# Shaping a minibinder for a Brevundimonas DUF2190 protein

The target is a DUF2190 family protein from Brevundimonas. Its site spans several strands and neighbouring loops, mixing hydrophobic side chains with polar and charged ones.

Target sequence: MSKNYEQHGDTLDCIAPAGGVVSGKPVKIGTQVVVPQVSAPEGAVFAAKTTGVWNVAAATGQAWGALVTVYWDDTAKVFTTTATSNTKCGHSGPLGKASGDAVSLVKLIPTVQ

The binder is a 78-residue helical protein that meets this site with helices 1 and 3.

Starting binder: SSERDIYKLMAEQMLKKIDKLIKEAGKKSPELAKKLKKAKEEVEDLYEETDDVETEEEYDELWEKMVKVAKKVMKLVS

The two are predicted to dock like this:
């Protein structure tokens, strides 16, 4: 390659899993939760962000404090503060989330599970 | 949407919340309202700063600045 991963780890080239990916909708690839920058069908290469702040689907019925650890629930396809069986992936935003909100800000932080 | 757009959204959400808090403080607590207006100005400055941010390191610094203002606001109203 003429360029050897000079983008500080914030962008990752991924292979779309079964069902494909949709731009802006987080997806779990291996052990990481990423945000696709384009939509792609199964098997296609797509660029995804591994860091940054995103306004994304969040579990209703739970309020979040500011700056708490959040996890990805790959069954419900939402972020949640419930750790059990979910993927640690970042922090809630600086104002947290009200219980009834279905979207919230999440800062993604690359993690190794 | 771009990372810049998300930080603008974050700032807009903070401004709306601070405006509600200023309204709730009203004339009953002029000193609280004054401190909240200063916090509002800080967020407005951060909103403008987003136009000049380009690198991931600069975005991380902007994140920390947003967090500091949010903590200040929460302490004021706790």
């Amino acid at each position: 390659m003429s360029k050897n991963y000079e983008q500080h780890g914030d962008t990752l080239d991924c292979i779309a899993p079964a069902g494909g990916v949709v731009s802006g909708k987080p997806v779990k690839i291996g052990t990481q939760v990423v945000v696709p920058q384009v939509s792609a069908p199964e098997g296609a290469v797509f660029a995804a962000k591994t860091t940054g702040v995103w306004n994304v689907a969040a579990a209703t019925g739970q309020a979040w404090g500011a700056l708490v650890t959040v996890y990805w629930d790959d069954t419900a396809k939402v972020f949640t503060t419930t750790a059990t069986s979910n993927t640690k992936c970042g922090h809630s935003g600086p104002l947290g989330k009200a219980s009834g909100d279905a979207v919230s800000l999440v800062k993604l932080i690359p993690t190794v599970q | 949407s771009s990372e810049r757009d998300i930080y603008k959204l974050m700032a807009e959400q903070m401004l709306k919340k601070i405006d509600k808090l200023i309204k709730e403080a009203g004339k009953k607590s002029p000193e609280l309202a004054k401190k909240l207006k200063k916090a509002k100005e800080e967020v407005e400055d951060l909103y403008e700063e987003t136009d000049d941010v380009e690198t991931e390191e600069e975005y991380d610094e902007l994140w920390e600045k947003m967090v500091k203002v949010a903590k200040k606001v929460m302490k004021l109203v706790s």

Every structure and binding outcome here is computed, and none is measured. Each round mutates the current lead, the best binder so far, beginning with the starting design.

## The face formed by helices 1 and 3

Round 1. What does I6Y/D60W do, with a new aromatic ring on each contacting helix?

Prediction: The variant is expected to be a much weaker binder. Binder I6 rests on target V53 and W54, and binder D60 forms a salt bridge with target K107. The mutant has no reliable placement. Crowding at position 6, lost charge at 60, or both may be responsible.

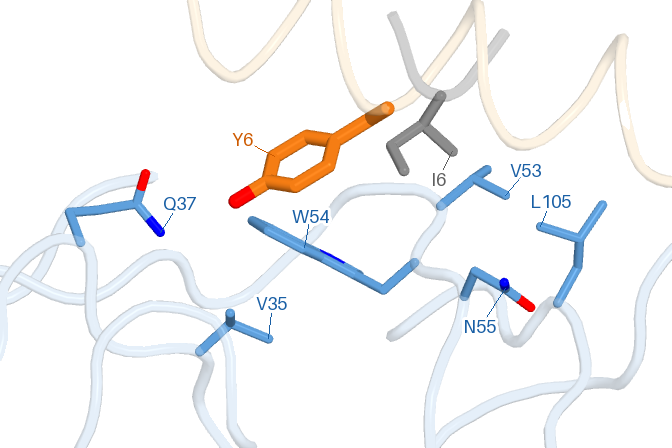
I6Y near target V53, W54 and N55, with the old side chain gray, the new one orange and target residues blue. Here and below, any dashes link polar atoms that lie close in one sampled model; a bond that most other predictions lack is treated as absent in the text.

Round 2. How does M14V/M66A fare, shortening methionines on helices 1 and 3?

Prediction: A much weaker binder is expected. Binder M14 lies against target L95, while binder M66 only grazes target P94. The shorter side chains may not reach this loop, though the variant's position is too uncertain to tell.

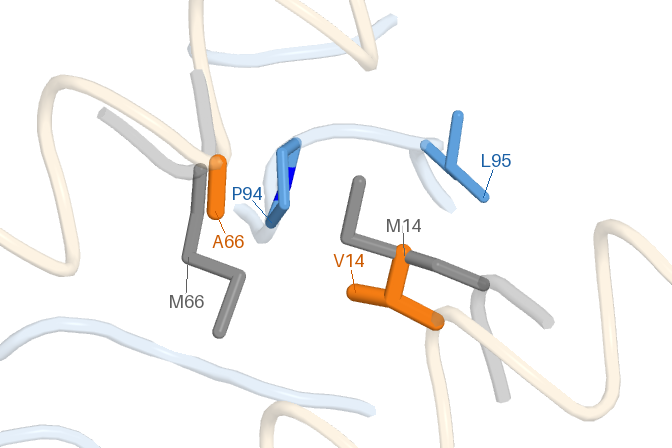
M14V/M66A beside target P94 and L95.

Round 3. What follows from A70H on helix 3?

Prediction: This is expected to be a weaker binder. The methyl group of binder A70 sits against target P94. With histidine, no clear binding arrangement emerges, perhaps because a larger, more polar ring fits poorly beside the proline.

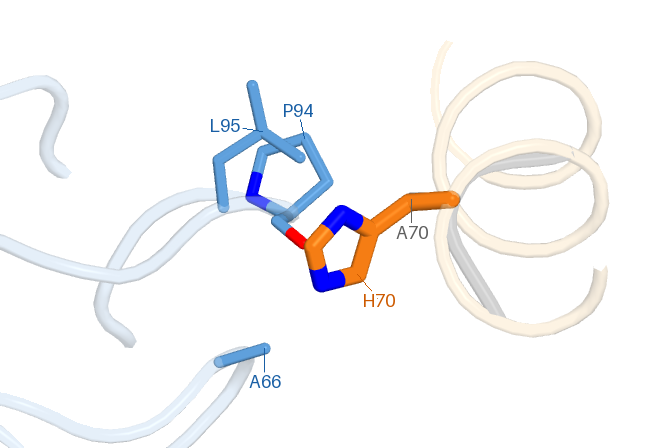
A70H, overlaid on the current lead's pose, near target A66, P94 and L95.

Round 4. What about M10W/A70W, with tryptophans on both helices?

Prediction: The pair is expected to give a weaker binder. Binder M10 fits among target V53, P94 and L105, and binder A70 meets the same proline. The new contacts are unresolved, but two bulky, rigid rings plausibly overfill this space.

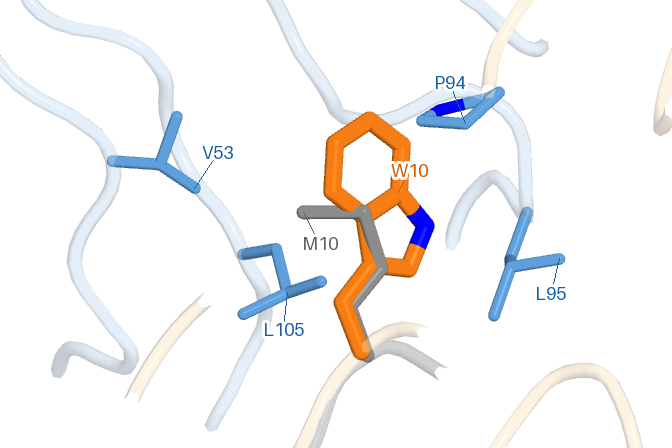
M10W among target V53, P94 and L105.

Round 5. How does L9K/K17E, altering the charges on helix 1, compare?

Prediction: Weaker binding is expected. Binder L9 touches target N55, and binder K17 leans on target L95. The variant cannot be placed with confidence. Burying a charge at position 9 could be costly, and glutamate at 17 offers the target leucine less hydrocarbon than lysine does.

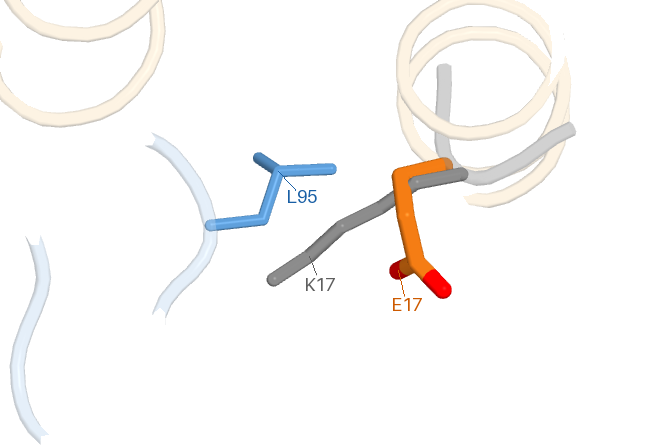
K17E beside target L95.

Round 6. What is the effect of V67F on helix 3?

Prediction: The result is expected to be a weaker binder. Binder V67 nestles against target L67, whereas the phenylalanine variant finds no dependable fit. Both side chains are hydrophobic, so size or shape is the likely problem.

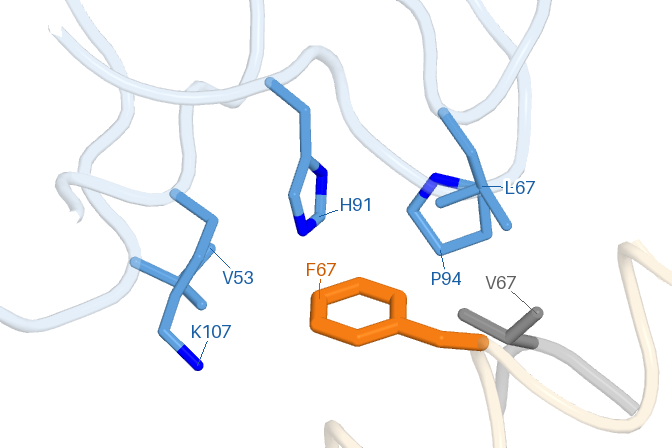
Binder V67F near target V53, L67 and P94.

Round 7. What happens with M66R/A70S, a turn apart on helix 3?

Prediction: This design is expected to bind far more weakly. Binder A70 contacts target P94, and binder M66 brushes it. The mutant's docking is uncertain, but a charge and a hydroxyl probably make poor neighbours for the nonpolar proline ring.

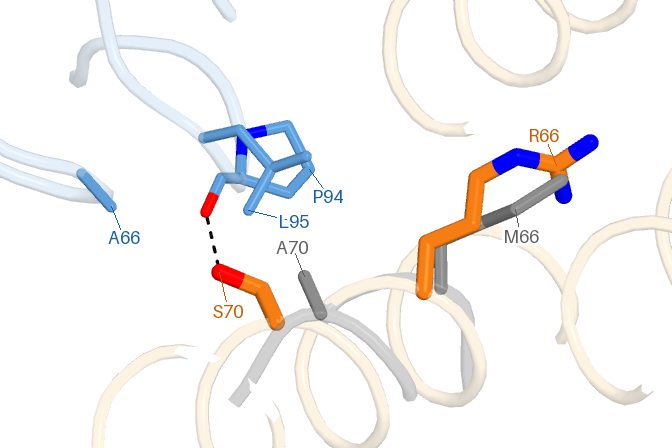
M66R/A70S near target A66, P94 and L95.

Round 8. What comes of E3H/E56Q, replacing acids early in helices 1 and 3?

Prediction: It is expected to be a weaker binder. Binder E3 skims target G52, and binder E56 lies near the similarly charged target D10. Removing that repulsion might seem helpful, so the old contacts do not explain the result, and the new ones cannot be assigned.

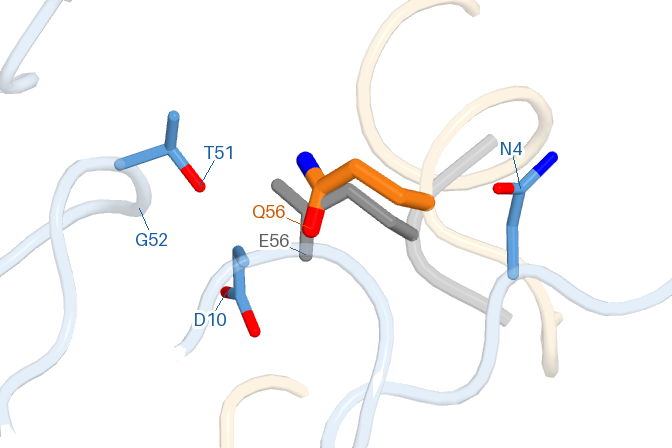
E56Q near target D10, T51 and G52.

Round 9. How does Y7A/L9Y fare, moving a tyrosine along helix 1?

Prediction: Binding is expected to be much weaker. Binder Y7 covers target V53, and binder L9 meets target N55. No trustworthy complex emerges afterwards. Alanine may leave the valine exposed, or the new ring may fit badly at position 9.

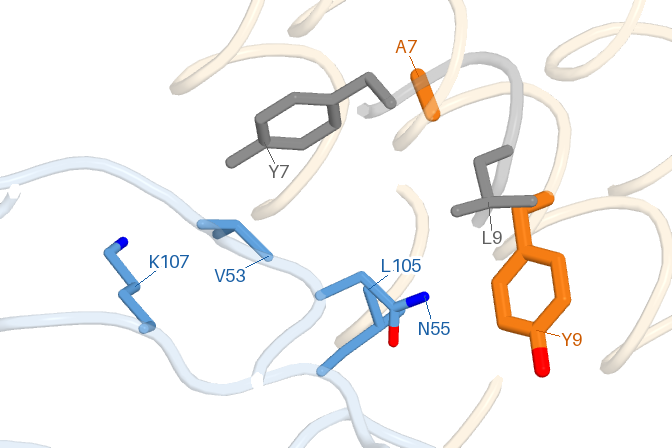
Y7A/L9Y near target V53, N55 and L105.

Round 10. What does M10I do on helix 1?

Prediction: This mutation alone is expected to make a much weaker binder. Binder M10 reaches target V53, P94 and L105, but isoleucine leaves the binding mode undefined. Together with round 4, this suggests a space suited to a slender, flexible chain.

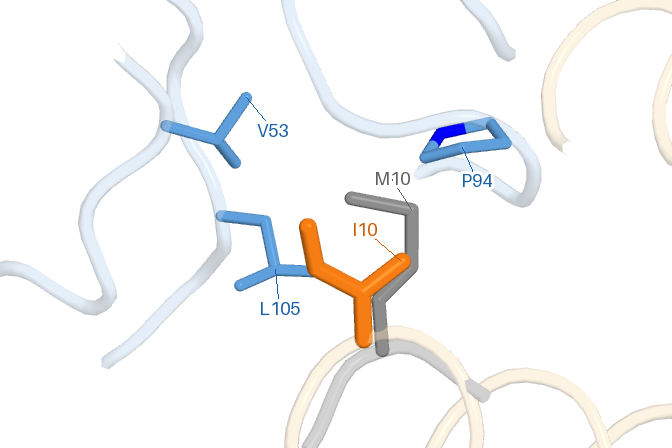
M10I among target V53, P94 and L105.

## The ends of the contacting helices

Round 11. What about M74E, near the end of helix 3?

Prediction: The variant is expected to bind about as well as the current lead. Binder M74 touches target A66, while glutamate makes no lasting contact, suggesting that this peripheral interaction matters little. The starting design remains the current lead, with no mutation kept so far.

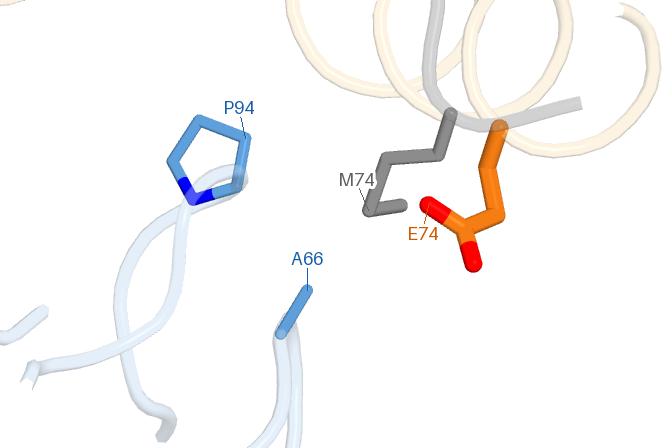
M74E near target A66 and P94.

Round 12. What results from S2M/A11G on helix 1?

Prediction: A stronger binder is expected, and both mutations are carried forward. Binder S2 has no stable partner, whereas M2 lies against target W54. Position 11 has no steady target contact before or after. Elsewhere, binder E56 gains a salt bridge to target K49, binder K71 meets target L67, and binder M10 loses target V53. Methionine covering the aromatic ring plausibly helps, though neither mutation is tested alone.

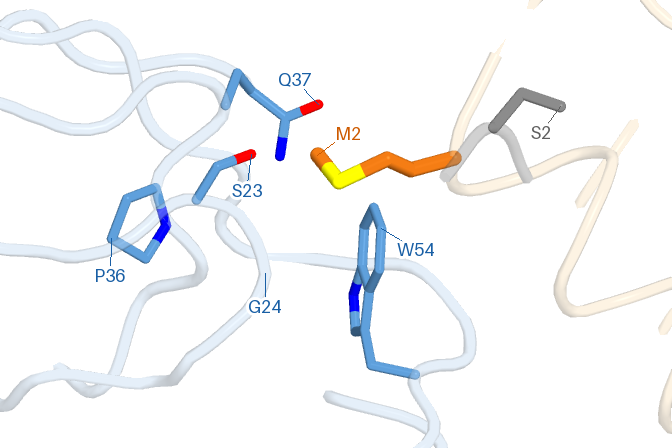
S2M near target S23, G24, Q37 and W54.

## The strands and their charged rim

Round 13. How does D60E, lengthening an acid on helix 3, compare?

Prediction: It is expected to be a much stronger binder and becomes the current lead. Both acids form a salt bridge with target K107. Binder M2 now also reaches target G24, and binder Y7 touches target G52 and hydrogen-bonds to the backbone of target V53, while binder W63 loses target P94. The extra methylene may let the binder settle differently while keeping the charge pair.

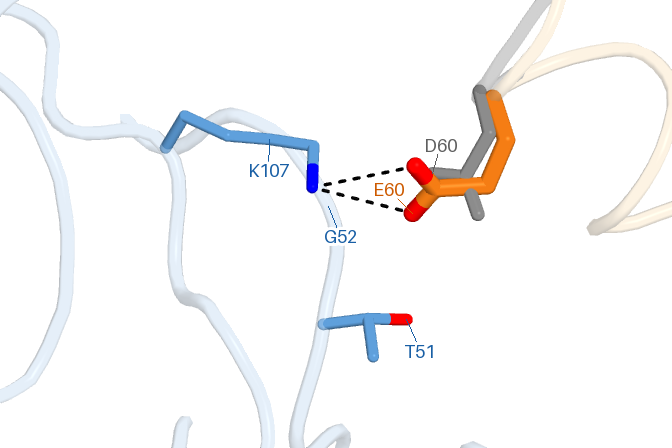
D60E near target T51, G52 and K107.

Round 14. What happens with Y7R/W63Y, replacing an aromatic on each contacting helix?

Prediction: The pair is expected to yield a much weaker binder and is dropped. Binder Y7 provides packing and the backbone hydrogen bond at target V53, while binder W63 spans target V53, L67 and K107. The variant has no convincing placement. Arginine may not reproduce tyrosine's geometry, and a smaller ring at 63 may cover too little.

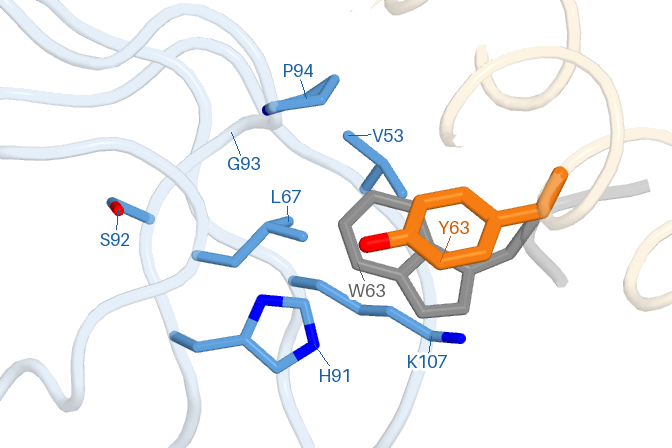
W63Y near target V53, L67, P94 and K107.

Round 15. What is the effect of Q13R/M14R on helix 1?

Prediction: Much weaker binding is expected, so the current lead stands. Binder Q13 lightly touches target L95 and L105, and binder M14 rests on target P94 and L95. Where the arginines would sit is unclear, but their charges probably suit this hydrophobic patch poorly.

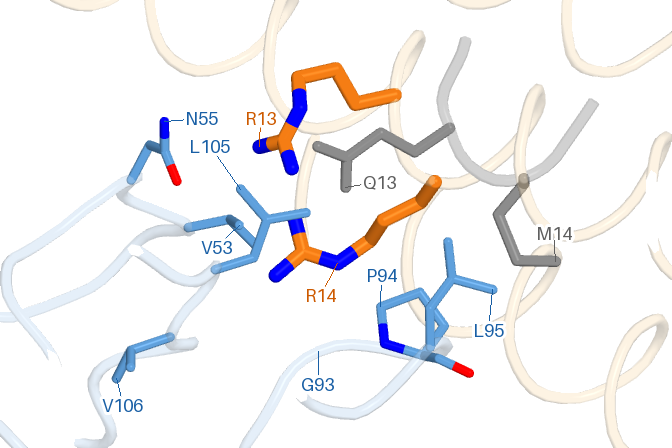
Q13R/M14R, overlaid on the current lead's pose, near target P94, L95 and L105.

Round 16. What does E56Q/E57S do at the start of helix 3?

Prediction: This is expected to be a much weaker binder and is not kept. Binder Q56 still touches target D10 but loses E56's salt bridge to target K49 and hydrogen bond to target T51. Neither residue at 57 holds a target contact. The contacts gained in round 13 disappear, and binder W63 returns to target P94. The acid's partnerships may outweigh its repulsion from target D10.

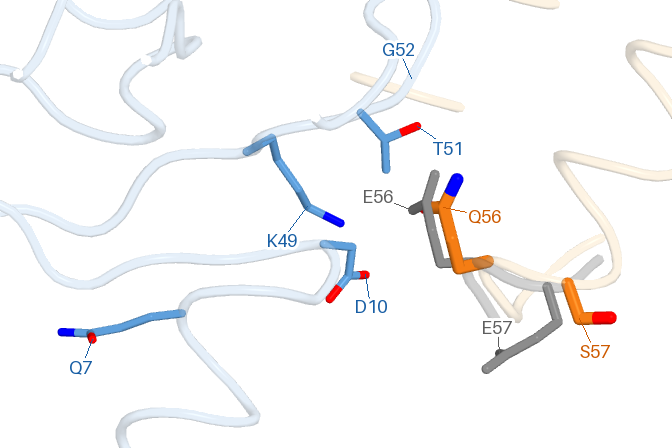
E56Q/E57S near target D10, K49 and T51.

Round 17. How does I6A/E31R, on helices 1 and 2, fare?

Prediction: The variant is expected to be a stronger binder, and both mutations are kept. Like I6, binder A6 contacts target V53 and W54, while position 31 has no steady target partner either way. Binder M2 trades target Q37 for S23, and a contact between binder M10 and target V53, which comes and goes between designs, is lost. Alanine may let helix 1 sit closer, but the charge reversal could also contribute.

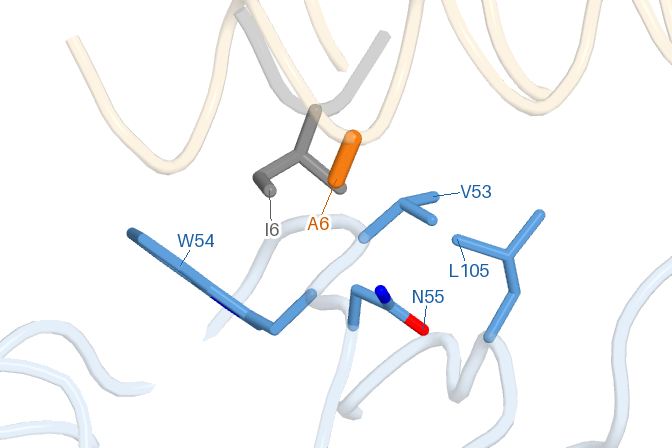
I6A beside target V53, W54 and N55.

## The whole interface

The best design overall comes from round 17 and carries S2M/I6A/A11G/E31R/D60E. It is expected to be a much stronger binder than the starting design, and its interface is modelled with confidence.

Final binder: SMERDAYKLMGEQMLKKIDKLIKEAGKKSPRLAKKLKKAKEEVEDLYEETDDVETEEEYEELWEKMVKVAKKVMKLVS

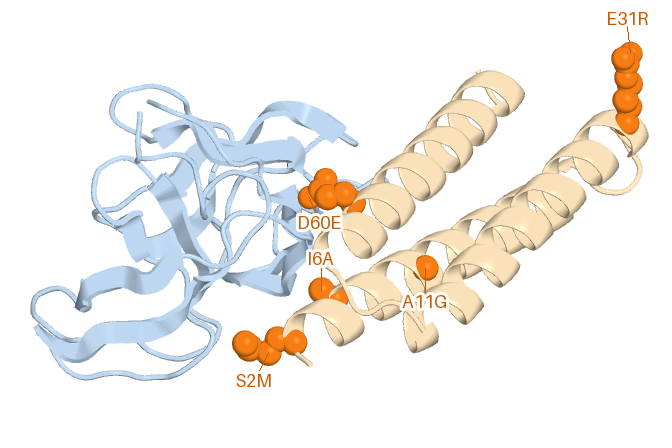
The final complex, with the target pale blue, the binder pale orange and side chains that differ from the start as orange spheres.

On binder helix 1, the predictions favor methionine at 2 and a small side chain at 6 against target W54, although each arrives with a second mutation. They also favor tyrosine at 7 for the backbone of target V53, flexible methionine at 10 for target P94 and L105, and a long nonpolar chain at 14 for target P94 and L95.

On helix 3, they favor tryptophan at 63 and compact valine at 67 against target L67, with glutamates at 56 and 60 paired to target K49 and K107. Single mutations give the clearest support at binder positions 10, 60 and 67, and suggest that methionine at 74 is dispensable.

The predictions argue against large rings at binder positions 67 and 70, branching or bulk at 10, positive charges crowded against target P94 and L95, and removal of either acid that pairs with a target lysine.